The target is a transcriptional regulator of the TetR family from Actinomycetes; such proteins typically pair a DNA-binding domain with a second domain that senses small molecules. The sequence used here may be only one domain of it.

Target sequence: MSGPGEPARPAGSGARGRGPGRRPGPTETREKILAAARDLFAEKGYDGASLRAIARAAEVDPALVHHFFGNKEGVFVEAMRFPVDPSVLLPRIMSFPPDRLGEGLVRTFLQVWGDEDRRAPMLAMLRSAMTNEQAASLLREFVTSALFGRASQATEAPPLGIQAAAGQMIGLMILRYVLRIEPLASASEDELIELVAPTLQRYLTS

The site lies where several helices meet their connecting loops. One side is greasy: Leu90, Pro91, Met94 and Leu101 on helices, with Phe96, Pro97 and Pro98 in the loop that follows Met94. The other side is more polar: Arg150, Ser152 and Gln153 on a helix, then Ala154, and Thr155 and Glu156 in a loop. Asp99 and Thr205 sit at the edge.

The binder is a nanobody, a single antibody domain that reaches its target mainly through three loops, CDR1, CDR2 and CDR3. Residues are numbered sequentially along each chain, not by an antibody scheme. All structures and outcomes here are computed; none is measured.

Starting binder sequence: QVQLQESGGGLVQAGGSLRLSCAASGNIPIGGPLGWYRQAPGKEREFVAAILRNGETLYADSVKGRFTISRDNAKNTVYLQMNSLKPEDTAVYYCASYSTAYWGQGTQVTVSS

Predicted complex (target, then binder):
């Protein structure tokens, strides 16, 4: 039963919905806090960002940050999902044929890391993990369960192969986008795929 | 020896439906991740849908809401129910195993205006 289209929700009906001049809803406020947190983590690292600083940057009451996320650990974990959401990344990679999944990985990593809005939070998470053991533990748990566990369900690649593929790509992205070492920094997507995709394919199909 | 065998293709009018089957045998693990791809003449093979080991399903945007992938582990068979077919869906449809990288032979689907 595909219904006739559901009735359009009237703008400005008795229940407040989206419209000019209305106050932000909880979803908008939550996202505003996360955006501010990602920026602050990127600028100051995990240690340099406090709940009060995040609330100040988001222009909200600190109690509201505590309400949505509990503590700084909760904010950090939720901020991780923006740049590396498995529900977006996995379908993109799986859209490549099984014998070209390595190509899919290269293209996906380049797309994500080439986007400043995603790259900056990823670098902040990595930098925090290098200097703070609590941040490292949070990132490890996220990567292990949300990314590598999901990849295991999508394929029968050995866990070490998945980890080797991710490690190679993260290393290349750091050389390309952080250190900007030539010729890697200016290499075309096709050049990188031709060079790298076969090695990733071997890891994924062992 | 064929390890993935597609069937169910044919000629259908726009707006019609077809159900494709992919019977797996040999080295293809029961319940393993399988996908459907299609190739129109002169174009590259493109992703259509996949079903993962845990039963999660993935769809290309162009077919979401119209196509449904499903699995019968007792028959080691994956199905693609294609509804509301459009002429743009005309292609050879291939089944593929993510576990082994094997491909089936393909089945032709032709959607006439």
């Amino acid at each position: 039963m595909s219904g006739p289209g559901e009735p359009a929700r009237p703008a400005g009906s008795g229940a407040r919905g989206r419209g000019p001049g209305r106050r932000p809803g909880p979803t908008e406020t939550r996202e505003k806090i996360l955006a501010a947190a990602r920026d602050l983590f990127a600028e100051k690292g995990y240690d340099g960002a406090s709940l009060r600083a995040i609330a100040r940057a988001a222009e909200v009451d600190p109690a509201l940050v505590h309400h949505f996320f509990g503590n700084k650990e909760g904010v950090f974990v939720e901020a991780m999902r923006f740049p590396v959401d498995p529900s977006v990344l996995l379908p993109r990679i799986m859209s490549f044929p099984p014998d070209r999944l390595g190509e899919g990985l290269v293209r996906t990593f380049l797309q994500v890391w080439g986007d400043e809005d995603r790259r900056a939070p990823m670098l902040a998470m990595l930098r925090s993990a290098m200097t703070n053991e609590q941040a490292a533990s949070l990132l490890r748990e996220f990567v292990t369960s949300a990314l590598f566990g999901r990849a295991s369900q999508a394929t029968e690649a050995p866990p070490l192969g998945i980890q080797a593929a991710a490690g190679q790509m993260i290393g290349l992205m750091i050389l390309r986008y952080v250190l900007r070492i030539e010729p890697l920094a200016s290499a075309s997507e096709d050049e990188l795929i031709e060079l790298v995709a076969p090695t990733l394919q071997r890891y994924l199909t062992s | 020896q064929v390890q993935l065998q597609e069937s169910g293709g044919g000629l259908v009018q726009a707006g019609g439906s077809l159900r494709l089957s992919c019977a797996a045998s040999g080295n293809i693990p029961i319940g393993g991740p399988l996908g459907w791809y299609r190739q129109a003449p002169g174009k590259e093979r493109e992703f259509v849908a996949a079903i993962l080991r845990n039963g999660e399903t993935l769809y290309a945007d162009s077919v979401k809401g119209r196509f449904t992938i499903s699995r019968d582990n007792a028959k080691n068979t994956v199905y693609l129910q294609m509804n509301s077919l459009k002429p743009e869906d005309t292609a050879v449809y291939y089944c593929a195993s993510y576990s082994t990288a094997y491909w089936g032979q393909g089945t032709q689907v032709t959607v006439s205006s």

In the starting model, CDR2 covers the polar side. The binder's Arg53 and Asn54 lie against Ser152 and Gln153, Glu56 forms a salt bridge with Arg150, and Leu58 reaches Pro91 and Met94. CDR3 and the framework residues Tyr37 and Trp103 cover the proline-rich loop, while Pro33 in CDR1 meets Ala154 and Glu156. Each design below changes the running best, which at the outset is this starting binder.

## A101H

Ala101 sits near the end of CDR3, where its small side chain rests against the target's Asp99. The mutation to histidine puts a larger, polar ring in the same place.

A101H is predicted to be neutral, and the running best does not change. His101 still touches Asp99 and now also reaches the target's Pro98 and Thr205. The extra contacts bring no predicted gain, perhaps because they lie at the rim of the interface.

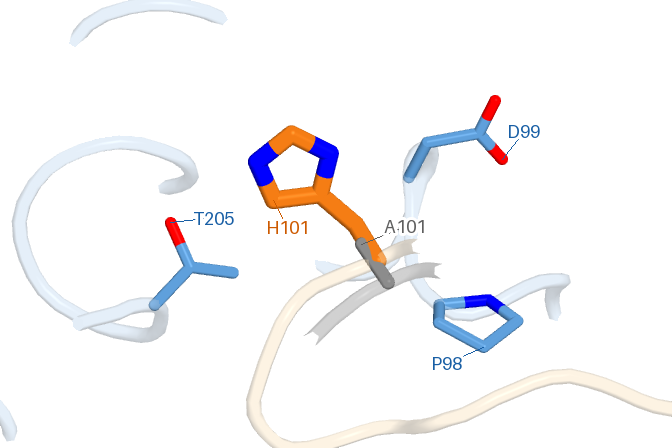
Close-up of A101H, with the old side chain in gray, the new one in orange and the target's Pro98, Asp99 and Thr205 in blue. Throughout, dashed lines are the polar contacts of just the one model drawn; some don't hold up in repeat predictions, and the text doesn't count them.

## G32D and E56Y

This design changes two loops. Gly32 in CDR1 only grazes the target's Glu156, and G32D gives it an acidic side chain. Glu56 in CDR2 forms a salt bridge with the target's Arg150, and E56Y replaces that acid with an uncharged aromatic ring.

The pair is computed to be strongly unfavorable and is dropped. The model gives no trustworthy placement for the new side chains, so their contacts cannot be read. A plausible reason is charge: Asp32 would be an acid near Glu156, while Tyr56 cannot keep the salt bridge to Arg150. The two effects cannot be separated here.

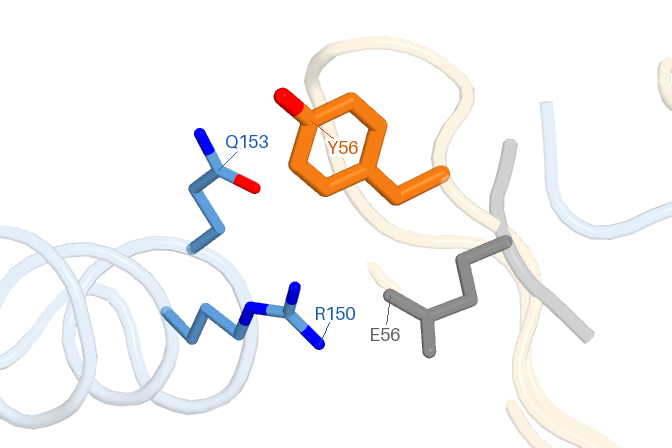
Close-up of E56Y beside the target's Arg150 and Gln153.

## R53L and A96W

Arg53, in CDR2, hydrogen-bonds to the target's Ser152 and also pairs backbone to backbone with Gln153. R53L swaps its long, charged side chain for a greasy one. Ala96, in CDR3, lies against Pro98, and A96W puts the largest natural side chain there.

Predicted binding is far weaker, and neither mutation is kept. The binder's position is too uncertain in this model to describe new contacts. Leucine cannot replace arginine's hydrogen bond, and tryptophan may be too bulky for a spot that alanine fills, but the design does not show which matters more.

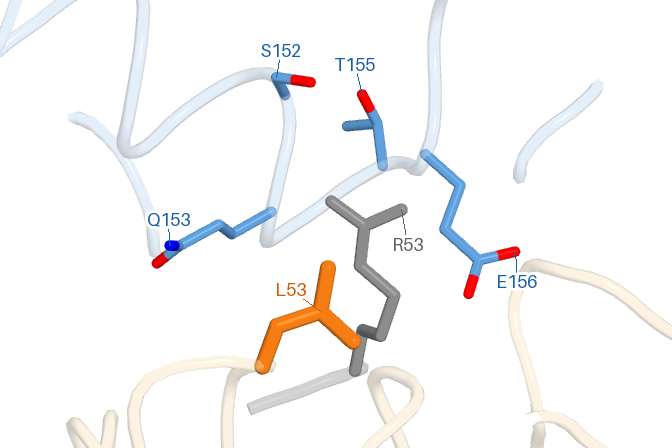
Close-up of R53L near the target's Ser152, Gln153, Thr155 and Glu156.

## G32D, L52T and Y98D

Here G32D returns with two new partners. Leu52, in CDR2, sits against the target's Ala154, and L52T makes it smaller and more polar. Tyr98, in CDR3, hydrogen-bonds through its side chain to the backbone of Met94 and covers Met94 and Pro98; Y98D replaces the ring with a short acid.

The combination is predicted to be severely damaging, and the running best is still the starting binder. With no reliable pose, the contacts offer no direct explanation. One likely factor is that aspartate is a poor substitute for an aromatic ring over Met94 and Pro98, though the other two mutations may contribute.

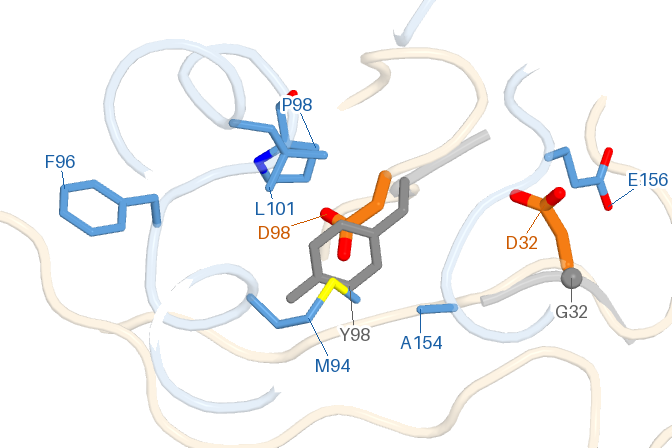
Close-up of Y98D and G32D, laid onto the earlier design's pose, with the target's Met94, Phe96, Pro98, Leu101, Ala154 and Glu156.

## P29G, P33G and R53Y

Two CDR1 prolines become glycine. Pro29 just brushes the target's Glu156, while Pro33 rests on Ala154 and Glu156. In CDR2, R53Y exchanges the arginine that bonds to Ser152 for an aromatic residue.

A large predicted loss follows, and all three mutations are set aside. The model does not settle on a dependable arrangement. Glycine has no side chain to fill the space of proline and makes a loop more flexible, which may cost CDR1 its shape; the loss of Arg53's charge could matter as well.

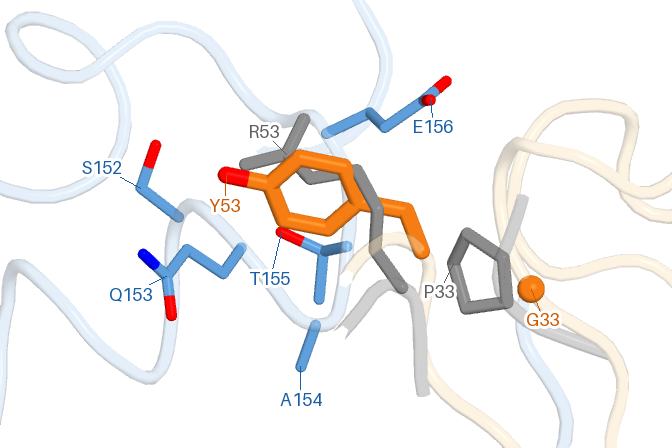
Close-up of R53Y and P33G near the target's Ser152, Gln153, Ala154, Thr155 and Glu156.

## T100K

Thr100 is in CDR3 but has no lasting contact with the target. T100K replaces its short polar side chain with a long, positively charged one.

This mutation is computed to be favorable, so Lys100 is carried forward in the new running best. Lys100 makes no lasting contact with the target either. The contacts therefore leave the gain unexplained.

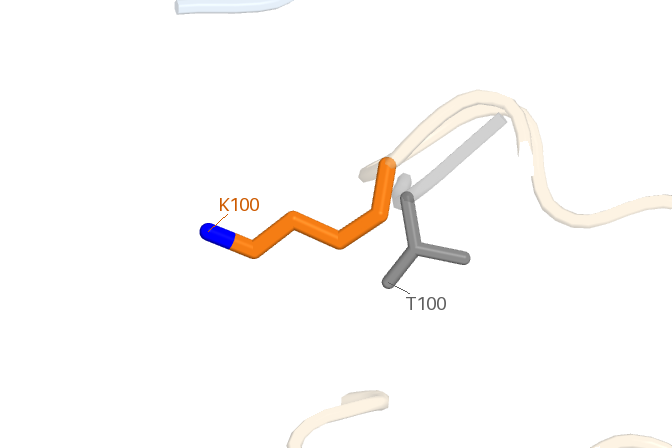
Close-up of T100K, with no target residue close enough to be drawn.

## L52D, N54T and L58Y

All three mutations fall in CDR2. Leu52 touches the target's Gln153 and Ala154. Asn54 hydrogen-bonds to Gln153 through its own backbone and also lies against it. Leu58 covers Pro91 and Met94. The replacements are an acid, a smaller polar residue and an aromatic one.

Together they are predicted to be deleterious, and Lys100 remains the only mutation carried. Tyr58 gains contact with Leu90, and Tyr98 recovers a hydrogen bond to the backbone of Met94. Against that, Asp52 keeps only Ala154, Thr54 loses its backbone bond, and Arg53 loses its hydrogen bonds to Ser152 and Gln153. The weakened polar side probably outweighs the gains.

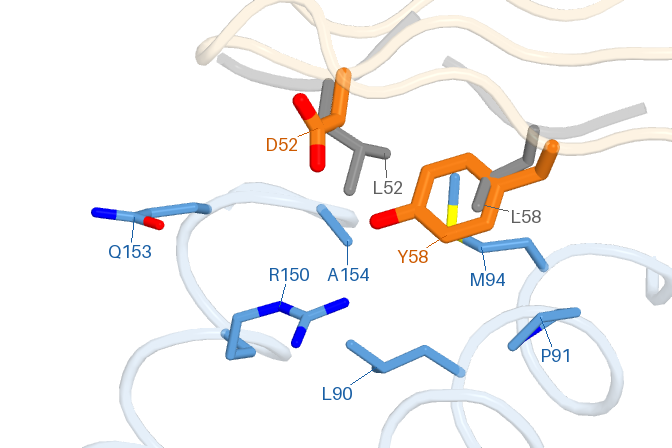
Close-up of L58Y and L52D near the target's Leu90, Pro91, Met94, Arg150, Gln153 and Ala154.

## L58Y

This design tests L58Y alone. Leu58 sits over the target's Pro91 and Met94, and tyrosine offers a wider ring with a hydroxyl group at its tip.

By itself the mutation is predicted to make essentially no difference, and Leu58 stays. Tyr58 keeps both contacts, adds Leu90 and hydrogen-bonds to Arg150, while Leu52 now reaches Met94. One possibility is that placing a polar hydroxyl beside a greasy patch offsets the benefit of the larger ring.

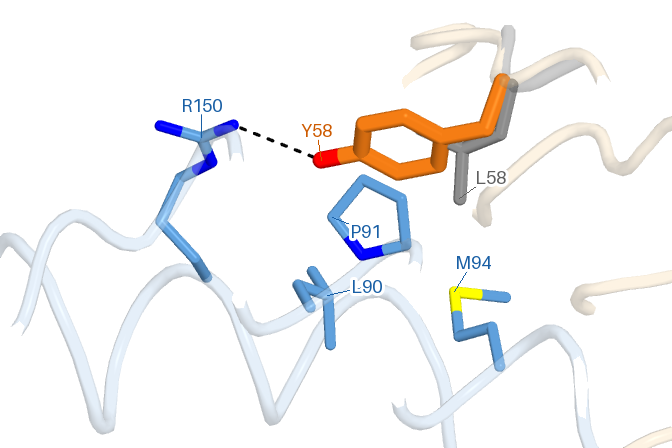
Close-up of L58Y over the target's Leu90, Pro91, Met94 and Arg150.

## R53E

In the running best, the side chain of Arg53 hydrogen-bonds to the backbone of Ser152 and Thr155 and forms a salt bridge with the target's Glu156. The residue also pairs backbone to backbone with Gln153. R53E reverses the charge at this one position.

The reversal is computed to be highly unfavorable, and Arg53 is retained. Glu53 keeps the backbone pairing with Gln153, but its side chain no longer bonds to Ser152 or Thr155 and lies close to Glu156. Repulsion between the two acids, along with the lost hydrogen bonds, is the likely cause.

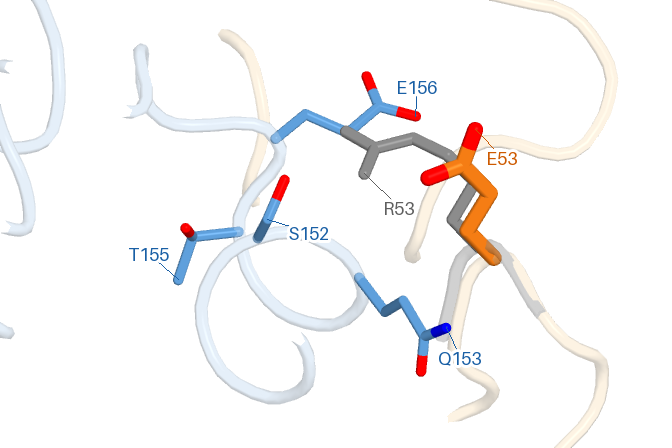
Close-up of R53E near the target's Ser152, Gln153, Thr155 and Glu156.

## N54Y and L58W

Two CDR2 residues become large aromatics. Asn54 holds the target's Gln153 with a backbone hydrogen bond and close contact, and Leu58 covers Pro91 and Met94.

Predicted binding is weaker, so neither mutation is kept. Trp58 does spread over Leu90, Pro91, Met94 and Ala154. Tyr54, however, hardly meets Gln153, and Arg53 loses its hydrogen bonds to Ser152 and Gln153. The added bulk may push this stretch of CDR2 away from the polar side, though the design cannot say which ring is responsible.

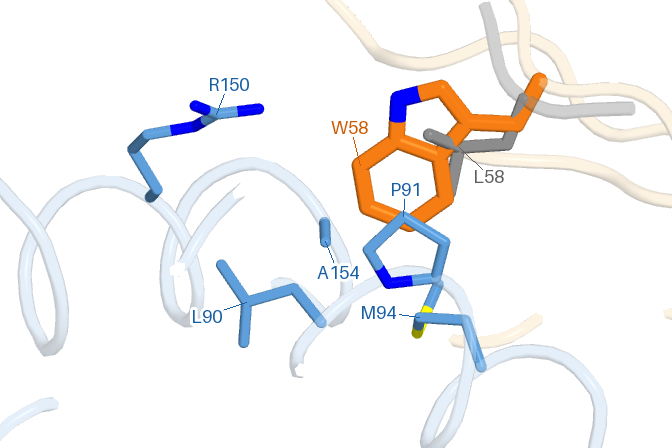
Close-up of L58W near the target's Leu90, Pro91, Met94, Arg150 and Ala154.

## L34M and L58F

Leu34, at the end of CDR1, has no lasting contact with the target; L34M trades it for a more flexible greasy side chain. Leu58 again faces Pro91 and Met94, and L58F gives it an aromatic ring without a hydroxyl.

The pair is predicted to be advantageous, and Met34 and Phe58 join Lys100 in the running best. Phe58 reaches Leu90 as well as Pro91 and Met94. Elsewhere, Leu52 touches Met94, and Tyr98 bonds to the backbone of Met94 and meets Leu101. A purely greasy ring suits this patch, which may explain part of the gain, but Met34's share is unknown.

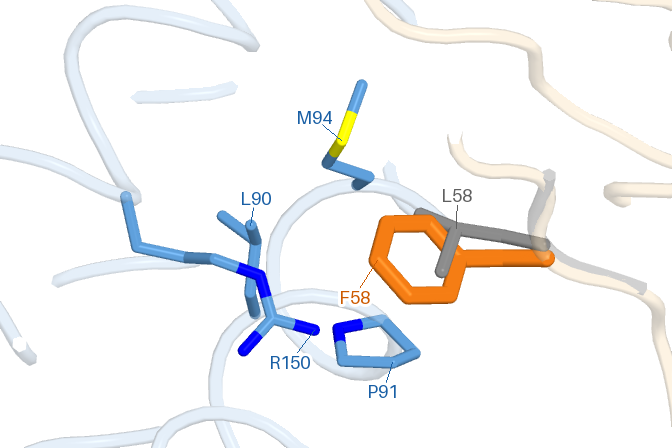
Close-up of L58F over the target's Leu90, Pro91, Met94 and Arg150.

## N54R, E56K and F58Y

CDR2 changes at three positions. Asn54 bonds to the target's Gln153 through its backbone, Glu56 forms the salt bridge with Arg150, and Phe58 covers Leu90, Pro91 and Met94. The mutations bring in two positive charges and one hydroxyl.

Together they are predicted to be very damaging, and none is carried on. The model offers no firm placement from which to read contacts. E56K is a reasonable suspect, since it would set lysine against Arg150, like charge against like, but the design does not isolate it.

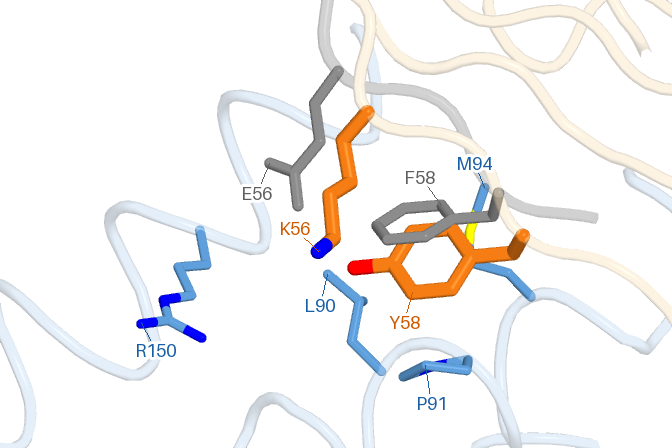
Close-up of F58Y and E56K near the target's Leu90, Pro91, Met94 and Arg150.

## P29D and R53T

Pro29, in CDR1, rests against the target's Glu156, and P29D makes it acidic. Arg53 bonds to the backbone of Ser152, pairs with Gln153 and forms a salt bridge with Glu156; R53T leaves a short, uncharged side chain.

There is a plain predicted loss, and the running best keeps Pro29 and Arg53. Asp29 has no lasting contact. Thr53 hydrogen-bonds to Glu156 but gives up both Ser152 and Gln153. Pro33 gains contact with Glu156, while Phe58 loses Met94. Threonine is probably too short to do arginine's work, and an acid near Glu156 is unlikely to help.

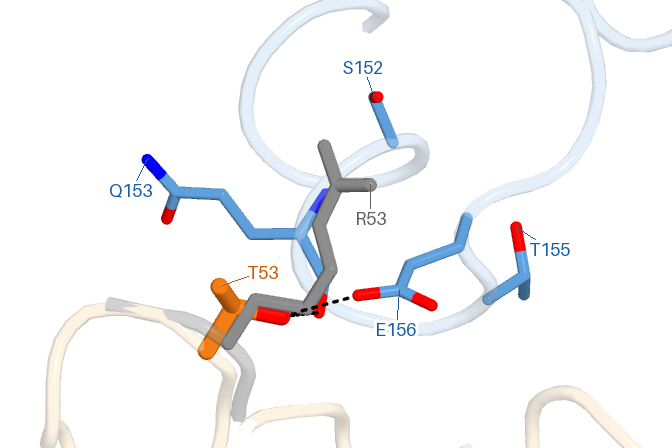
Close-up of R53T near the target's Ser152, Gln153, Thr155 and Glu156.

## P29S, G32S and S99A

Three small residues replace others around the target's Glu156. Pro29 rests on it and Gly32 grazes it, both from CDR1, while Ser99 touches it from CDR3. The first two become serine, and Ser99 becomes alanine.

The trio is predicted to be beneficial, and all three mutations join Lys100, Met34 and Phe58. Ser32 hydrogen-bonds to Glu156, Ala99 keeps its contact, and Ser29 only skims the acid. Arg53 loses its salt bridge with Glu156. A small, uncharged hydroxyl near an acid is a sensible match, which may favor Ser32, but the three effects are not separated.

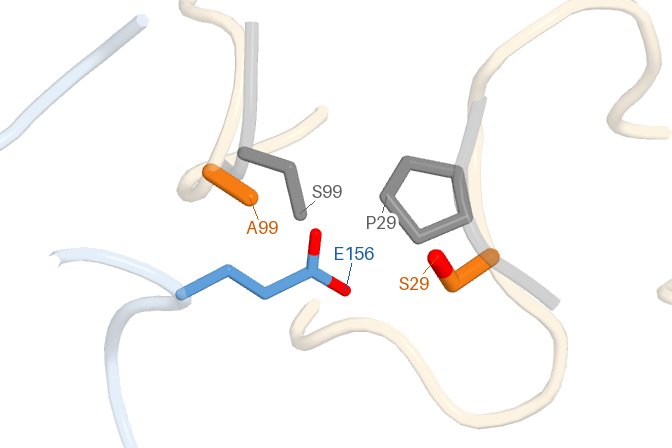
Close-up of S99A and P29S beside the target's Glu156.

## S29G, L52G and R53Y

Ser29 barely meets Glu156. Leu52 lies against the target's Met94, Gln153 and Ala154. Arg53 bonds to the backbone of Ser152 and Thr155 and pairs with Gln153. Two glycines and a tyrosine take their places.

This design is computed to be far less favorable, and it is abandoned. No dependable pose emerges. L52G removes a greasy side chain from the center of CDR2, and R53Y removes a positive charge; either could contribute.

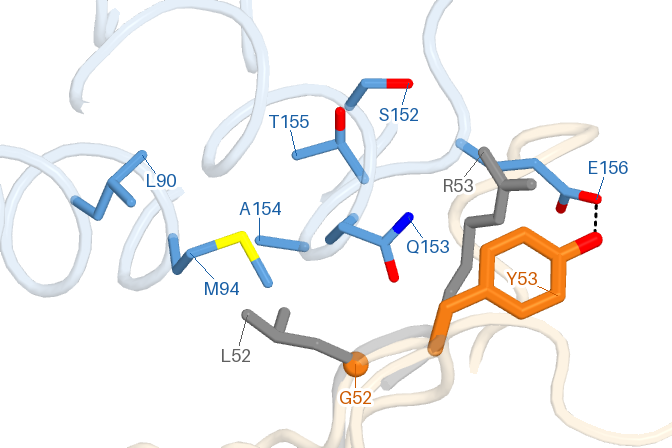
Close-up of R53Y and L52G near the target's Leu90, Met94, Ser152, Gln153, Ala154, Thr155 and Glu156.

## S32F, P33L and L52Y

Ser32 hydrogen-bonds to the target's Glu156, Pro33 rests on Ala154 and Thr155, and Leu52 touches Met94, Gln153 and Ala154. The mutations bring in two aromatic rings and a more flexible greasy side chain.

Predicted binding falls sharply, and the running best stands. The new contacts cannot be read with any trust. Phenylalanine cannot hydrogen-bond to Glu156 through its side chain, and the added bulk may crowd the interface, but no single mutation can be blamed.

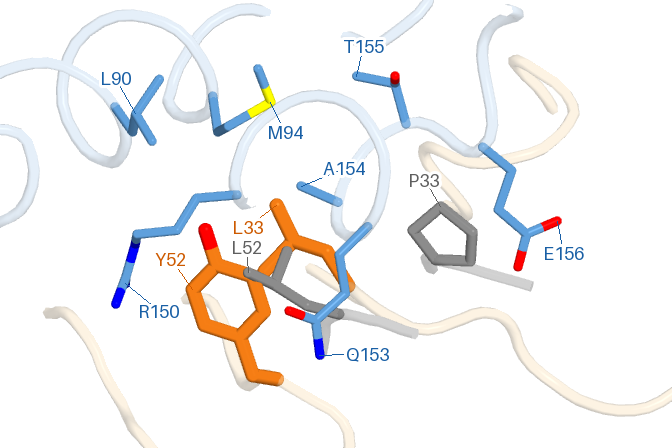
Close-up of L52Y and P33L near the target's Leu90, Met94, Arg150, Gln153, Ala154, Thr155 and Glu156.

## L52I and R53I

Leu52 covers Met94, Gln153 and Ala154, and L52I keeps its size and greasy character while changing its shape. Beside it, Arg53 bonds to the backbone of Ser152 and Thr155, and R53I removes the charge.

The pair is predicted to be unfavorable, and neither mutation is kept. Ile52 retains all of Leu52's contacts. Ile53 keeps the backbone pairing with Gln153 and touches Glu156, but its side chain makes no hydrogen bonds to Ser152 or Thr155. That loss is the likeliest cause, although L52I is not tested alone.

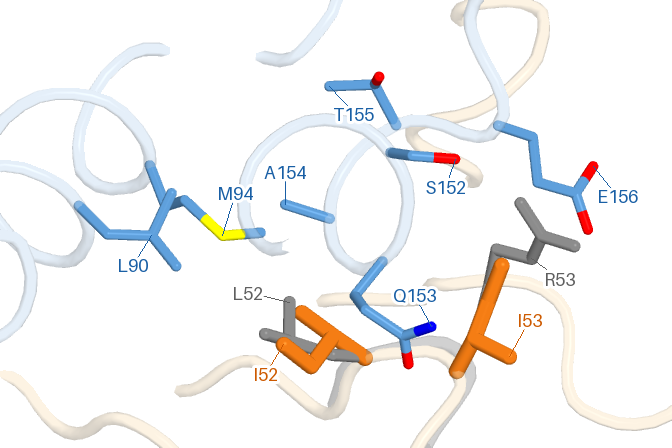
Close-up of L52I and R53I near the target's Leu90, Met94, Ser152, Gln153, Ala154, Thr155 and Glu156.

## The overall best

The overall best is the design that introduced P29S, G32S and S99A, which also carries T100K, L34M and L58F. Its predicted binding is far stronger than the starting binder's, and its modelled interface is confident.

Final binder sequence: QVQLQESGGGLVQAGGSLRLSCAASGNISIGSPMGWYRQAPGKEREFVAAILRNGETFYADSVKGRFTISRDNAKNTVYLQMNSLKPEDTAVYYCASYAKAYWGQGTQVTVSS

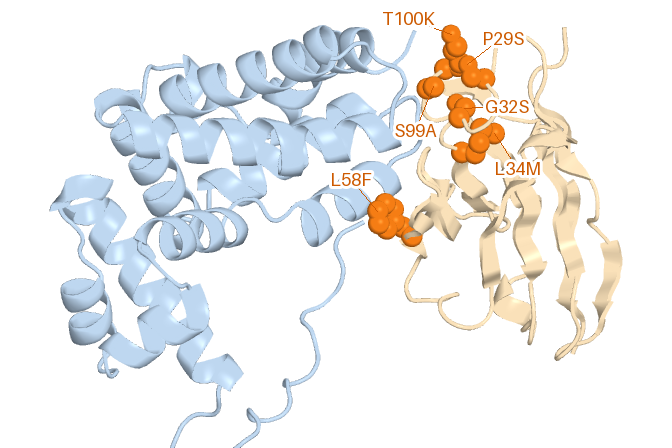
The whole final complex, with the target in pale blue, the binder in pale orange and the side chains that differ from the start as orange spheres.

## What this target wants from a binder

The predictions favor a CDR2 that grips both sides of the site. At position 53 they favor arginine, whose side chain bonds to the backbone of Ser152 and Thr155. Every replacement tried there accompanies a predicted loss, and glutamate does so alone. At position 54, asparagine keeps its backbone bond to Gln153, and at 56 an acid answers Arg150. Their replacements were tried only alongside other mutations, so those lessons are less certain.

Over Leu90, Pro91 and Met94, position 58 wants a greasy side chain. Phenylalanine appears in a favorable pair, while tyrosine alone is neutral. Leucine at 52 is the safest choice on this evidence, though none of its replacements was tested singly. Tyr98, Tyr37 and Trp103 cover the proline-rich loop, and the one design that replaces Tyr98, with an acid, is predicted to fare badly.

Around Glu156, small uncharged residues at 29, 32 and 99 look suitable as a group, and extra acids nearby are best avoided. Pro33 is worth keeping, since both designs that change it are predicted to do much worse. Position 101 tolerates histidine. Lys100 helps in the predictions without touching the target, a reminder that contacts do not explain every gain.